User: The target is a putative microplusin from Ixodes: MKALLFTMTALLLCYSSVSLDYCELEYPDLHKWAVCVGLHSSVNLRTRILEVGKTLSCRNFLCTFGKFCLEGSPDMVLPVHFTAERIAELVTLWKECNLGN
The starting binder is a nanobody: QVQLQESGGGLVQPGGSLRLSCAASGSNFILYDAGWYRQAPGKQREQVATIKASGRTKYADSVKGRFTISRDNAKNTVYLQMNSLKPEDTAVYYCNALVITDSDSGDDSWGQGTQVTVSS

Folding the sequences together gives this model.
């Protein structure tokens, strides 16, 4: 009982530490985020974003990430479109592309 | 290219209700963060309620508990349900939204406004 409770608590804290909430950015920073992902993503990630973007009738990453925000929060939407490896890269880019810091 | 059109305004007695709609039309766009603003004669335009693309809302203190903003993303429409209306709610109500297109950065778009008059 205690071990299960501690495990669930640790998982919840883990989720908090990897949250990438680009949907809460003000628009200029959302735009910068989308541009930065386009410039710095691997070919594997970039190709997948373009694939998903085409299904959404999007010609750029700003449109694609914007439509993701209309679908729901990044925690719920990104796993629908991306593998865990691709999401881990997005988390890395979130840290690297935070232009305000 | 993208047009915002408000509707649902009119004359109503104090204590009454109105529902405003803001419909966006155009091609290849996203209606992102949106809001309702109002302007009474001789006063500055003020924020009434906002709703983010995620659905998160904020309200001016003067309307909390009486007004509800909502959105239907499939219809590209934003709503303002106004209950328990008071004479001080009399104003022209404007819809505003950040509109994102395929080919451009997003830009604020404004509707033409709809008159709400609350009088006995």
């Amino acid at each position: 009982m205690k071990a299960l409770l501690f495990t669930m608590t640790a998982l919840l804290l883990c989720y908090s530490s990897v949250s990438l909430d680009y949907c809460e950015l003000e628009y200029p920073d959302l735009h910068k985020w989308a541009v930065c992902v386009g410039l710095h993503s691997s070919v594997n990630l970039r190709t997948r974003i373009l694939e998903v973007g085409k299904t959404l009738s999007c010609r750029n990453f700003l449109c694609t990430f914007g439509k993701f925000c209309l679908e729901g929060s990044p925690d719920m939407v990104l796993p629908v479109h991306f593998t865990a490896e691709r999401i881990a890269e997005l988390v890395t880019l979130w840290k690297e592309c935070n232009l305000g810091n | 290219q993208v047009q915002l059109q408000e509707s649902g305004g009119g004359l109503v007695q104090p204590g009454g209700s109105l529902r405003l709609s803001c419909a966006a039309s155009g091609s290849n766009f996203i209606l992102y963060d949106a809001g309702w603003y109002r302007q009474a004669p001789g006063k500055q335009r003020e924020q009434v309620a906002t709703i983010k693309a995620s659905g998160r809302t904020k309200y001016a203190d003067s309307v909390k508990g009486r007004f509800t903003i909502s959105r239907d993303n499939a219809k590209n429409t934003v709503y303002l349900q106004m209950n328990s209306l008071k004479p001080e709610d009399t104003a022209v109500y404007y819809c505003n939204a950040l509109v994102i297109t395929d080919s451009d950065s997003g830009d604020d778009s404004w509707g033409q406004g709809t008159q709400v008059t609350v009088s006995s």
Where do they meet?

Advisor: The binder's CDR1 loop rests on a helical target patch including G66, K67 and L70. CDR2 meets target E24, while CDR3 reaches target Y27, L62 and the loop residues R59 and N60. All structures and outcomes here are computed, with no affinity measured. Numbering is sequential along each chain.

User: The first candidate is S54→R in CDR2, where serine hydrogen-bonds to target E24. What happens?

Advisor: The replacement is predicted to be harmless, and the start remains the running best. Arginine forms salt bridges with target D21 and E24 and touches C23, C69 and S73. Binder K52 loses contact with E24, perhaps offsetting the gain.

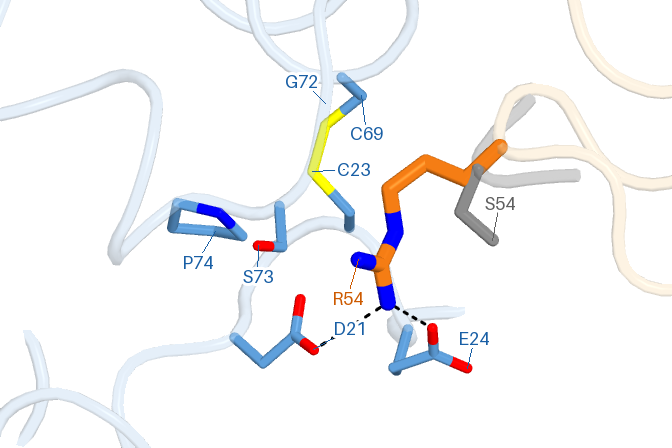
S54→R near target D21, E24 and C69, with the old side chain gray, the new one orange and target residues blue. Only one of the repeated predictions is pictured each time, with dashes for its possible hydrogen bonds; the text goes by what most predictions agree on, which may be fewer bonds.

User: What about Y32→F, L98→F and S105→I? In CDR1, Y32 lies against target L30, G66 and C69. In CDR3, L98 rests on target Y27, and S105 grazes Y27 and L62.

Advisor: This candidate ranks lower. It has no reliable pose, and no single replacement can be blamed.

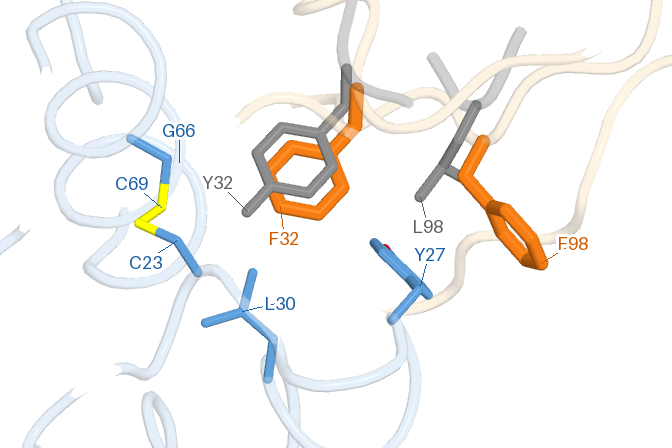
Y32→F and L98→F near target Y27, L30 and C69.

User: And Y32→S alone, at that contact with target L30, G66 and C69?

Advisor: By the model, it is less likely to bind. Its placement is uncertain, but serine probably cannot fill the space the ring occupies.

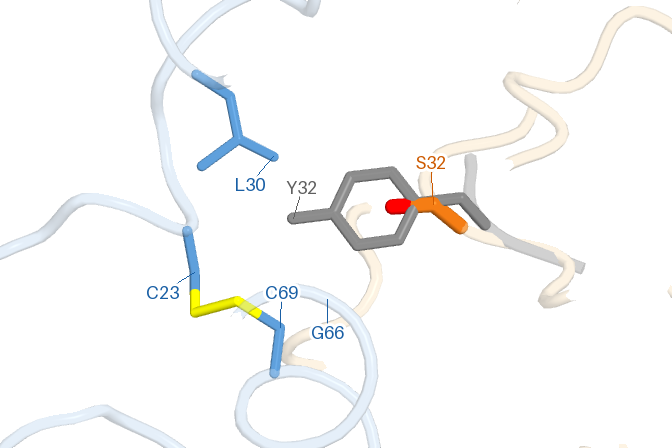
Y32→S near target L30, G66 and C69.

User: Next come L31→F and D33→L in CDR1, with S105→T. L31 brushes target L70, D33 has no stable partner, and S105 grazes target Y27 and L62.

Advisor: The ranking hardly moves, so none is kept. F31 and L33 make no lasting contact, and T105 only skims target Y27. Binder N28 and Y32 gain hydrogen bonds while Y32 and K52 lose packing, possibly an even trade.

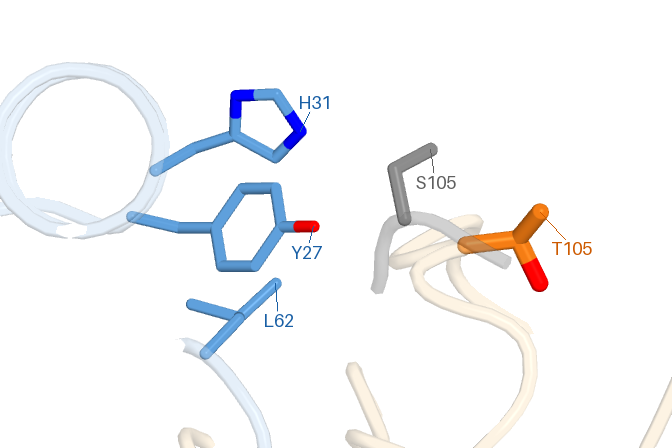
S105→T near target Y27, H31 and L62.

User: How does D104→E fare in CDR3, where aspartate just reaches target L62?

Advisor: It ranks level with the running best and is left behind. The longer side chain meets target N60, apparently adding little.

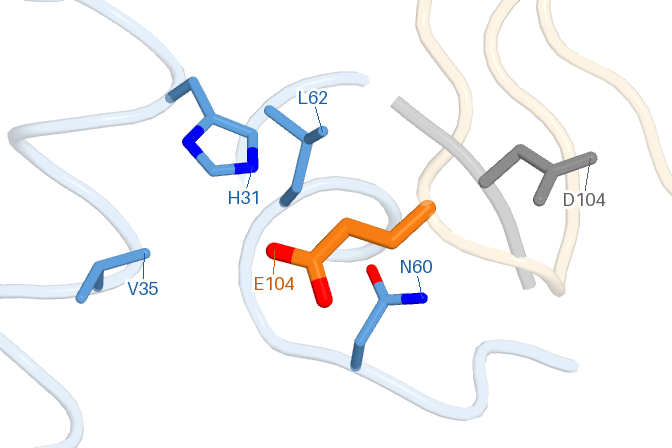
D104→E near target N60 and L62.

User: In CDR2, A53 lightly touches target C69 and L70. What does A53→F do?

Advisor: It is predicted to be harmful. No dependable pose emerges, though the ring may be too bulky this close to the helix.

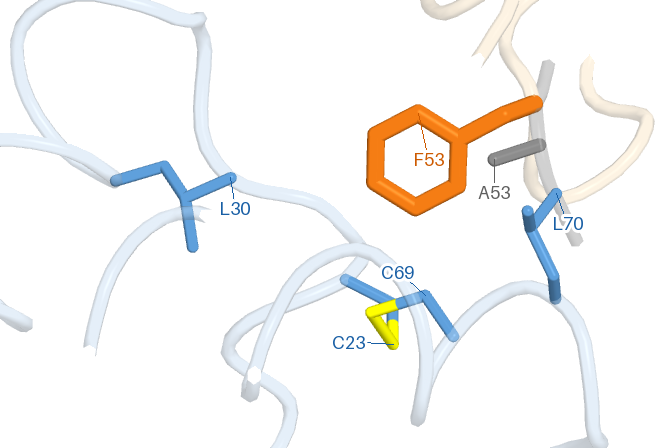
A53→F near target C23, C69 and L70.

User: What about R56→N, at CDR2's salt bridge with target E24?

Advisor: The candidate ranks about the same, and R56 stays. The bridge may be dispensable, but the pose is too uncertain to confirm that.

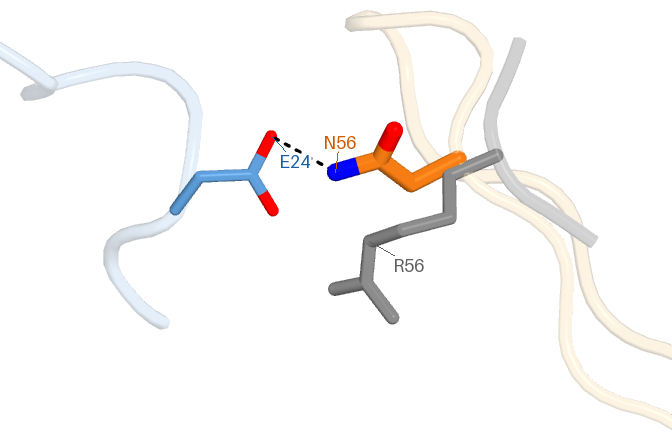
R56→N near target E24.

User: Suppose L31→I, Y32→F and K52→F come together. L31 brushes target L70, Y32 meets target L30, G66 and C69, and CDR2's K52 leans on target E24.

Advisor: Binding is less likely, by the model, and the pose is unresolved. Both candidates containing Y32→F rank lower, hinting that the hydroxyl matters, but neither isolates it.

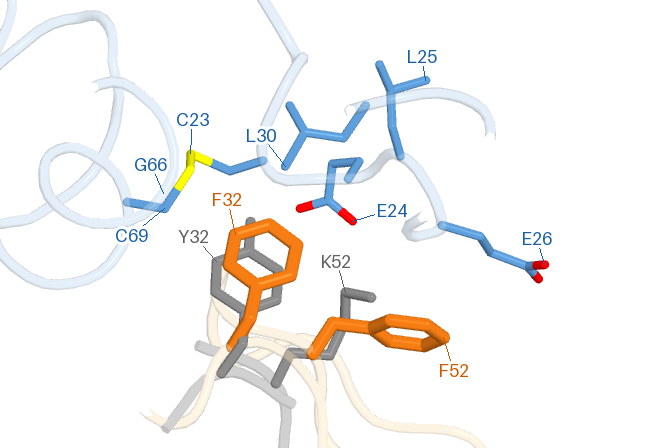
Y32→F and K52→F near target E24, E26 and L30.

User: In CDR1, I30 sits against target C63, G66, K67 and L70. How about I30→V?

Advisor: It is predicted to be harmless, leaving the running best unchanged. The shorter valine retains target K67 and L70, which may be enough.

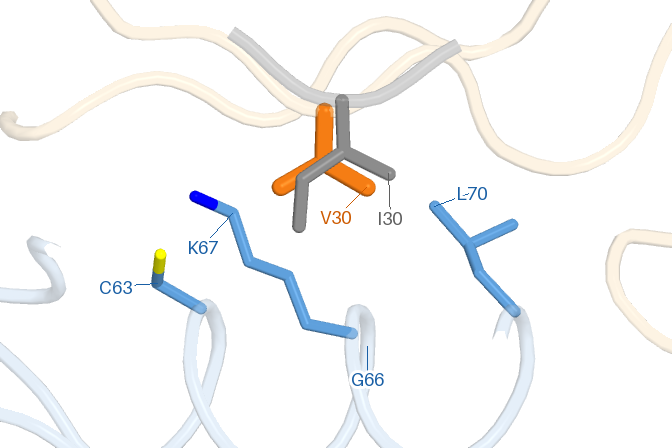
I30→V near target C63, G66, K67 and L70.

User: And R56→H with I100→V and D104→V? R56 pairs with target E24, CDR3's I100 rests on target Y27 and L62, and D104 grazes L62.

Advisor: Together they rank lower. Trimming I100 could weaken hydrophobic packing, but with several replacements and no trustworthy pose, the cause stays open.

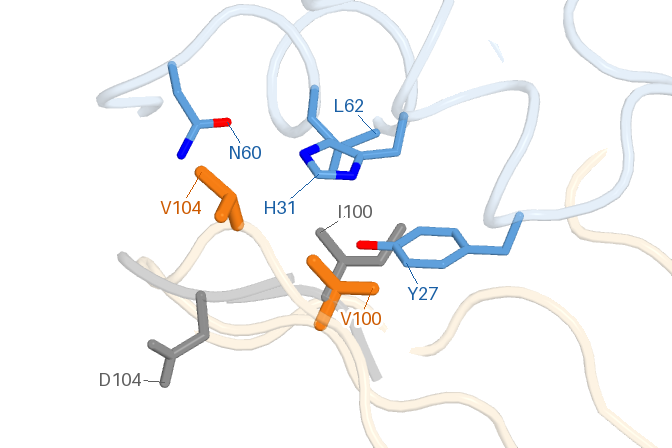
D104→V and I100→V near target Y27, N60 and L62.

User: What follows from D102→K in CDR3? The aspartate lies against target R59, and its backbone hydrogen-bonds to target N60.

Advisor: This replacement is predicted to be harmful. The geometry is uncertain, but a positive lysine would plausibly repel target R59.

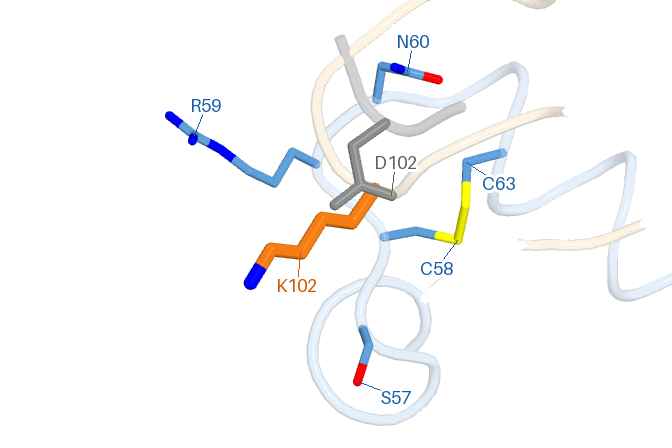
D102→K near target R59 and N60.

User: In CDR3, V99 has no consistent target contact. Does V99→T matter?

Advisor: Its rank is essentially unchanged, so valine stays. That fits a position away from the target, although this candidate cannot be placed reliably.

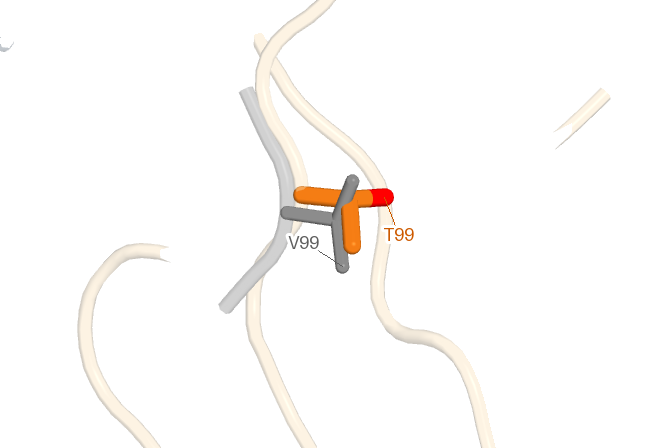
V99→T, with no target residue close enough to draw.

User: What about A53→V, at alanine's light contact with target C69 and L70?

Advisor: It ranks far higher and becomes the running best. Valine nestles against target C23 and C69. Binder N28 gains a hydrogen bond to target K67, and binder Y32 trades packing against G66 and C69 for hydrogen bonds to the target backbone at Y22 and L25. Valine seems to fill a space too large for alanine and too small for phenylalanine.

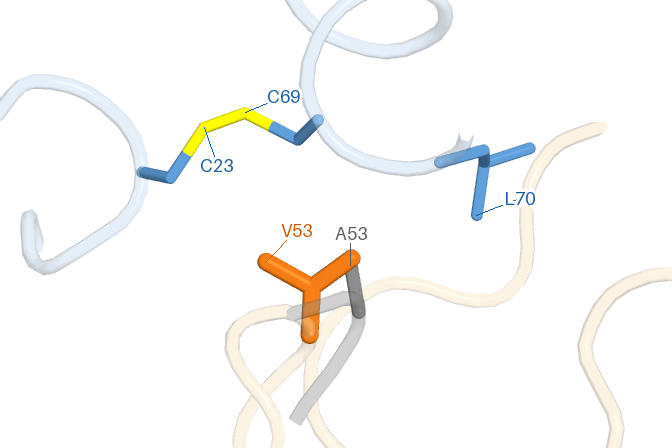
A53→V near target C23, C69 and L70.

User: With V53 in place, what does I30→V do? Isoleucine still touches target C63, G66, K67 and L70.

Advisor: Now it is predicted to be helpful, and it is kept. Valine holds target G66, K67 and L70. Binder N28 gains contact with target S57 and binder D102 bonds to R59's backbone, while binder Y32 loses its bond to Y22. Since the same replacement is neutral beside A53, its benefit probably depends on how V53 seats the binder.

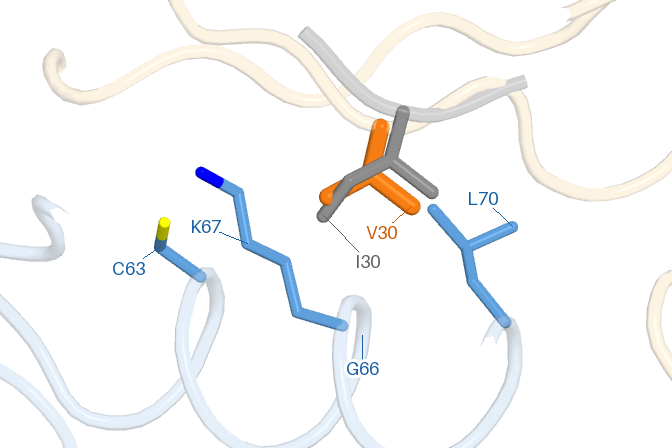
I30→V beside target C63, G66, K67 and L70.

User: Next are D33→E, S54→R and S105→G. D33 now sits near the like-charged target E26, S54 hydrogen-bonds to target E24, and S105 skims target Y27 and L62.

Advisor: This candidate ranks higher, and all three carry forward. R54 lies along target C23, C69 and G72 and hydrogen-bonds to C69's backbone. E33 remains near target E26, and G105 grazes Y27. Binder Y32 gains bonds to the target backbone at Y22 and C23, plus packing against Y27. The extra contacts may explain the gain, but no single replacement earns the credit, and S54→R alone is neutral in the starting design.

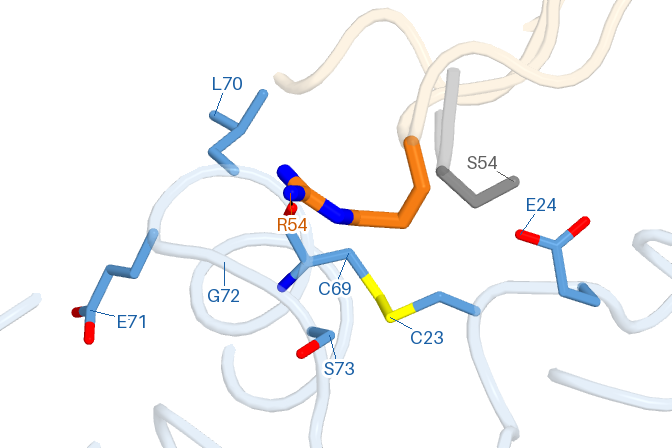
S54→R near target C23, C69 and G72.

User: V53 now rests against target C69 and L70. What about V53→W?

Advisor: By the model, it is far less likely to bind. No credible pose appears; as with phenylalanine, crowding is the likely cause.

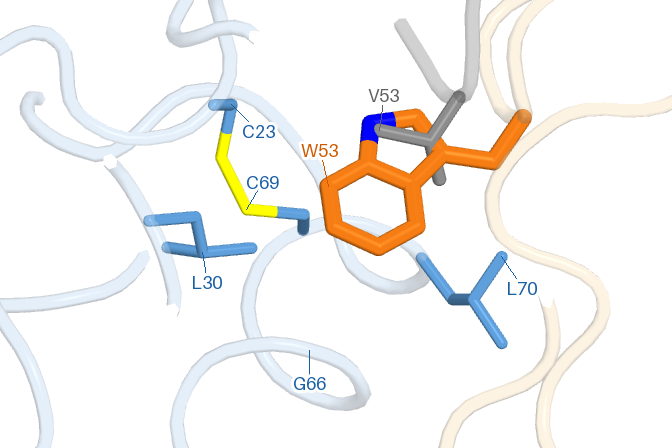
V53→W near target C23, C69 and L70.

User: And R54→N, where arginine touches target C23, C69 and G72 and bonds to C69's backbone?

Advisor: It ranks lower, so R54 stays. Asparagine hydrogen-bonds to target E24, as serine does, while binder I100 gains target C63 and the backbone of binder G105 bonds to Y27. These apparently fail to make up for arginine's longer reach along the target.

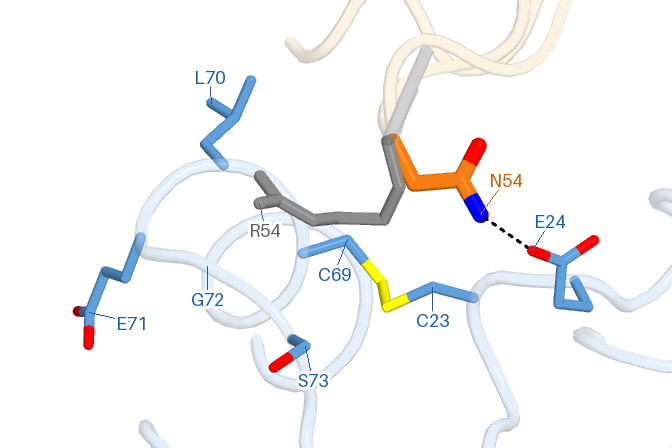
R54→N near target E24, C69 and G72.

User: Which design is best overall?

Advisor: It carries I30→V, D33→E, A53→V, S54→R and S105→G, and ranks far higher than the start, with a confidently predicted interface: QVQLQESGGGLVQPGGSLRLSCAASGSNFVLYEAGWYRQAPGKQREQVATIKVRGRTKYADSVKGRFTISRDNAKNTVYLQMNSLKPEDTAVYYCNALVITDSDGGDDSWGQGTQVTVSS

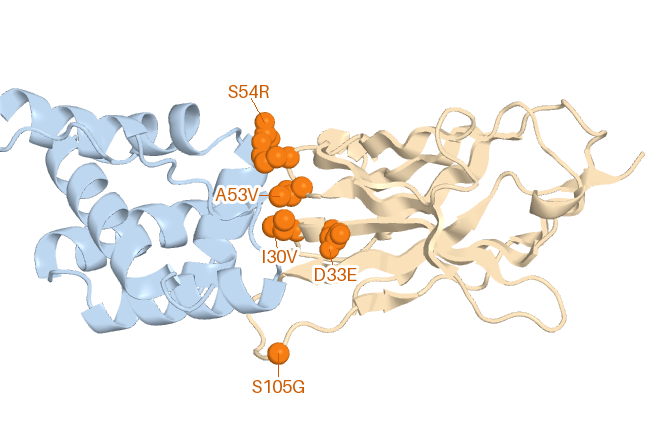
The final complex, with the target pale blue, the binder pale orange and side chains that differ from the start as orange spheres.

User: What does this target want from a binder?

Advisor: The predictions most clearly favor a compact hydrophobic side chain, valine, at binder position 53, against target C69 and L70. With that in place, they favor valine at 30 against target G66, K67 and L70, and arginine over asparagine at 54.

They also favor keeping binder Y32, which both packs and hydrogen-bonds to the target backbone, and acidic D102, which forms a salt bridge with target R59. In the modelled complex, hydrophobic binder L98 and I100 cover target Y27, binder N28 bonds to target S57 and K67, and basic binder K52 and R56 pair with target E26 and E24, though none of these is shown to be essential.

The predictions argue against aromatic bulk at binder position 53, a small side chain at 32 and a positive charge at 102.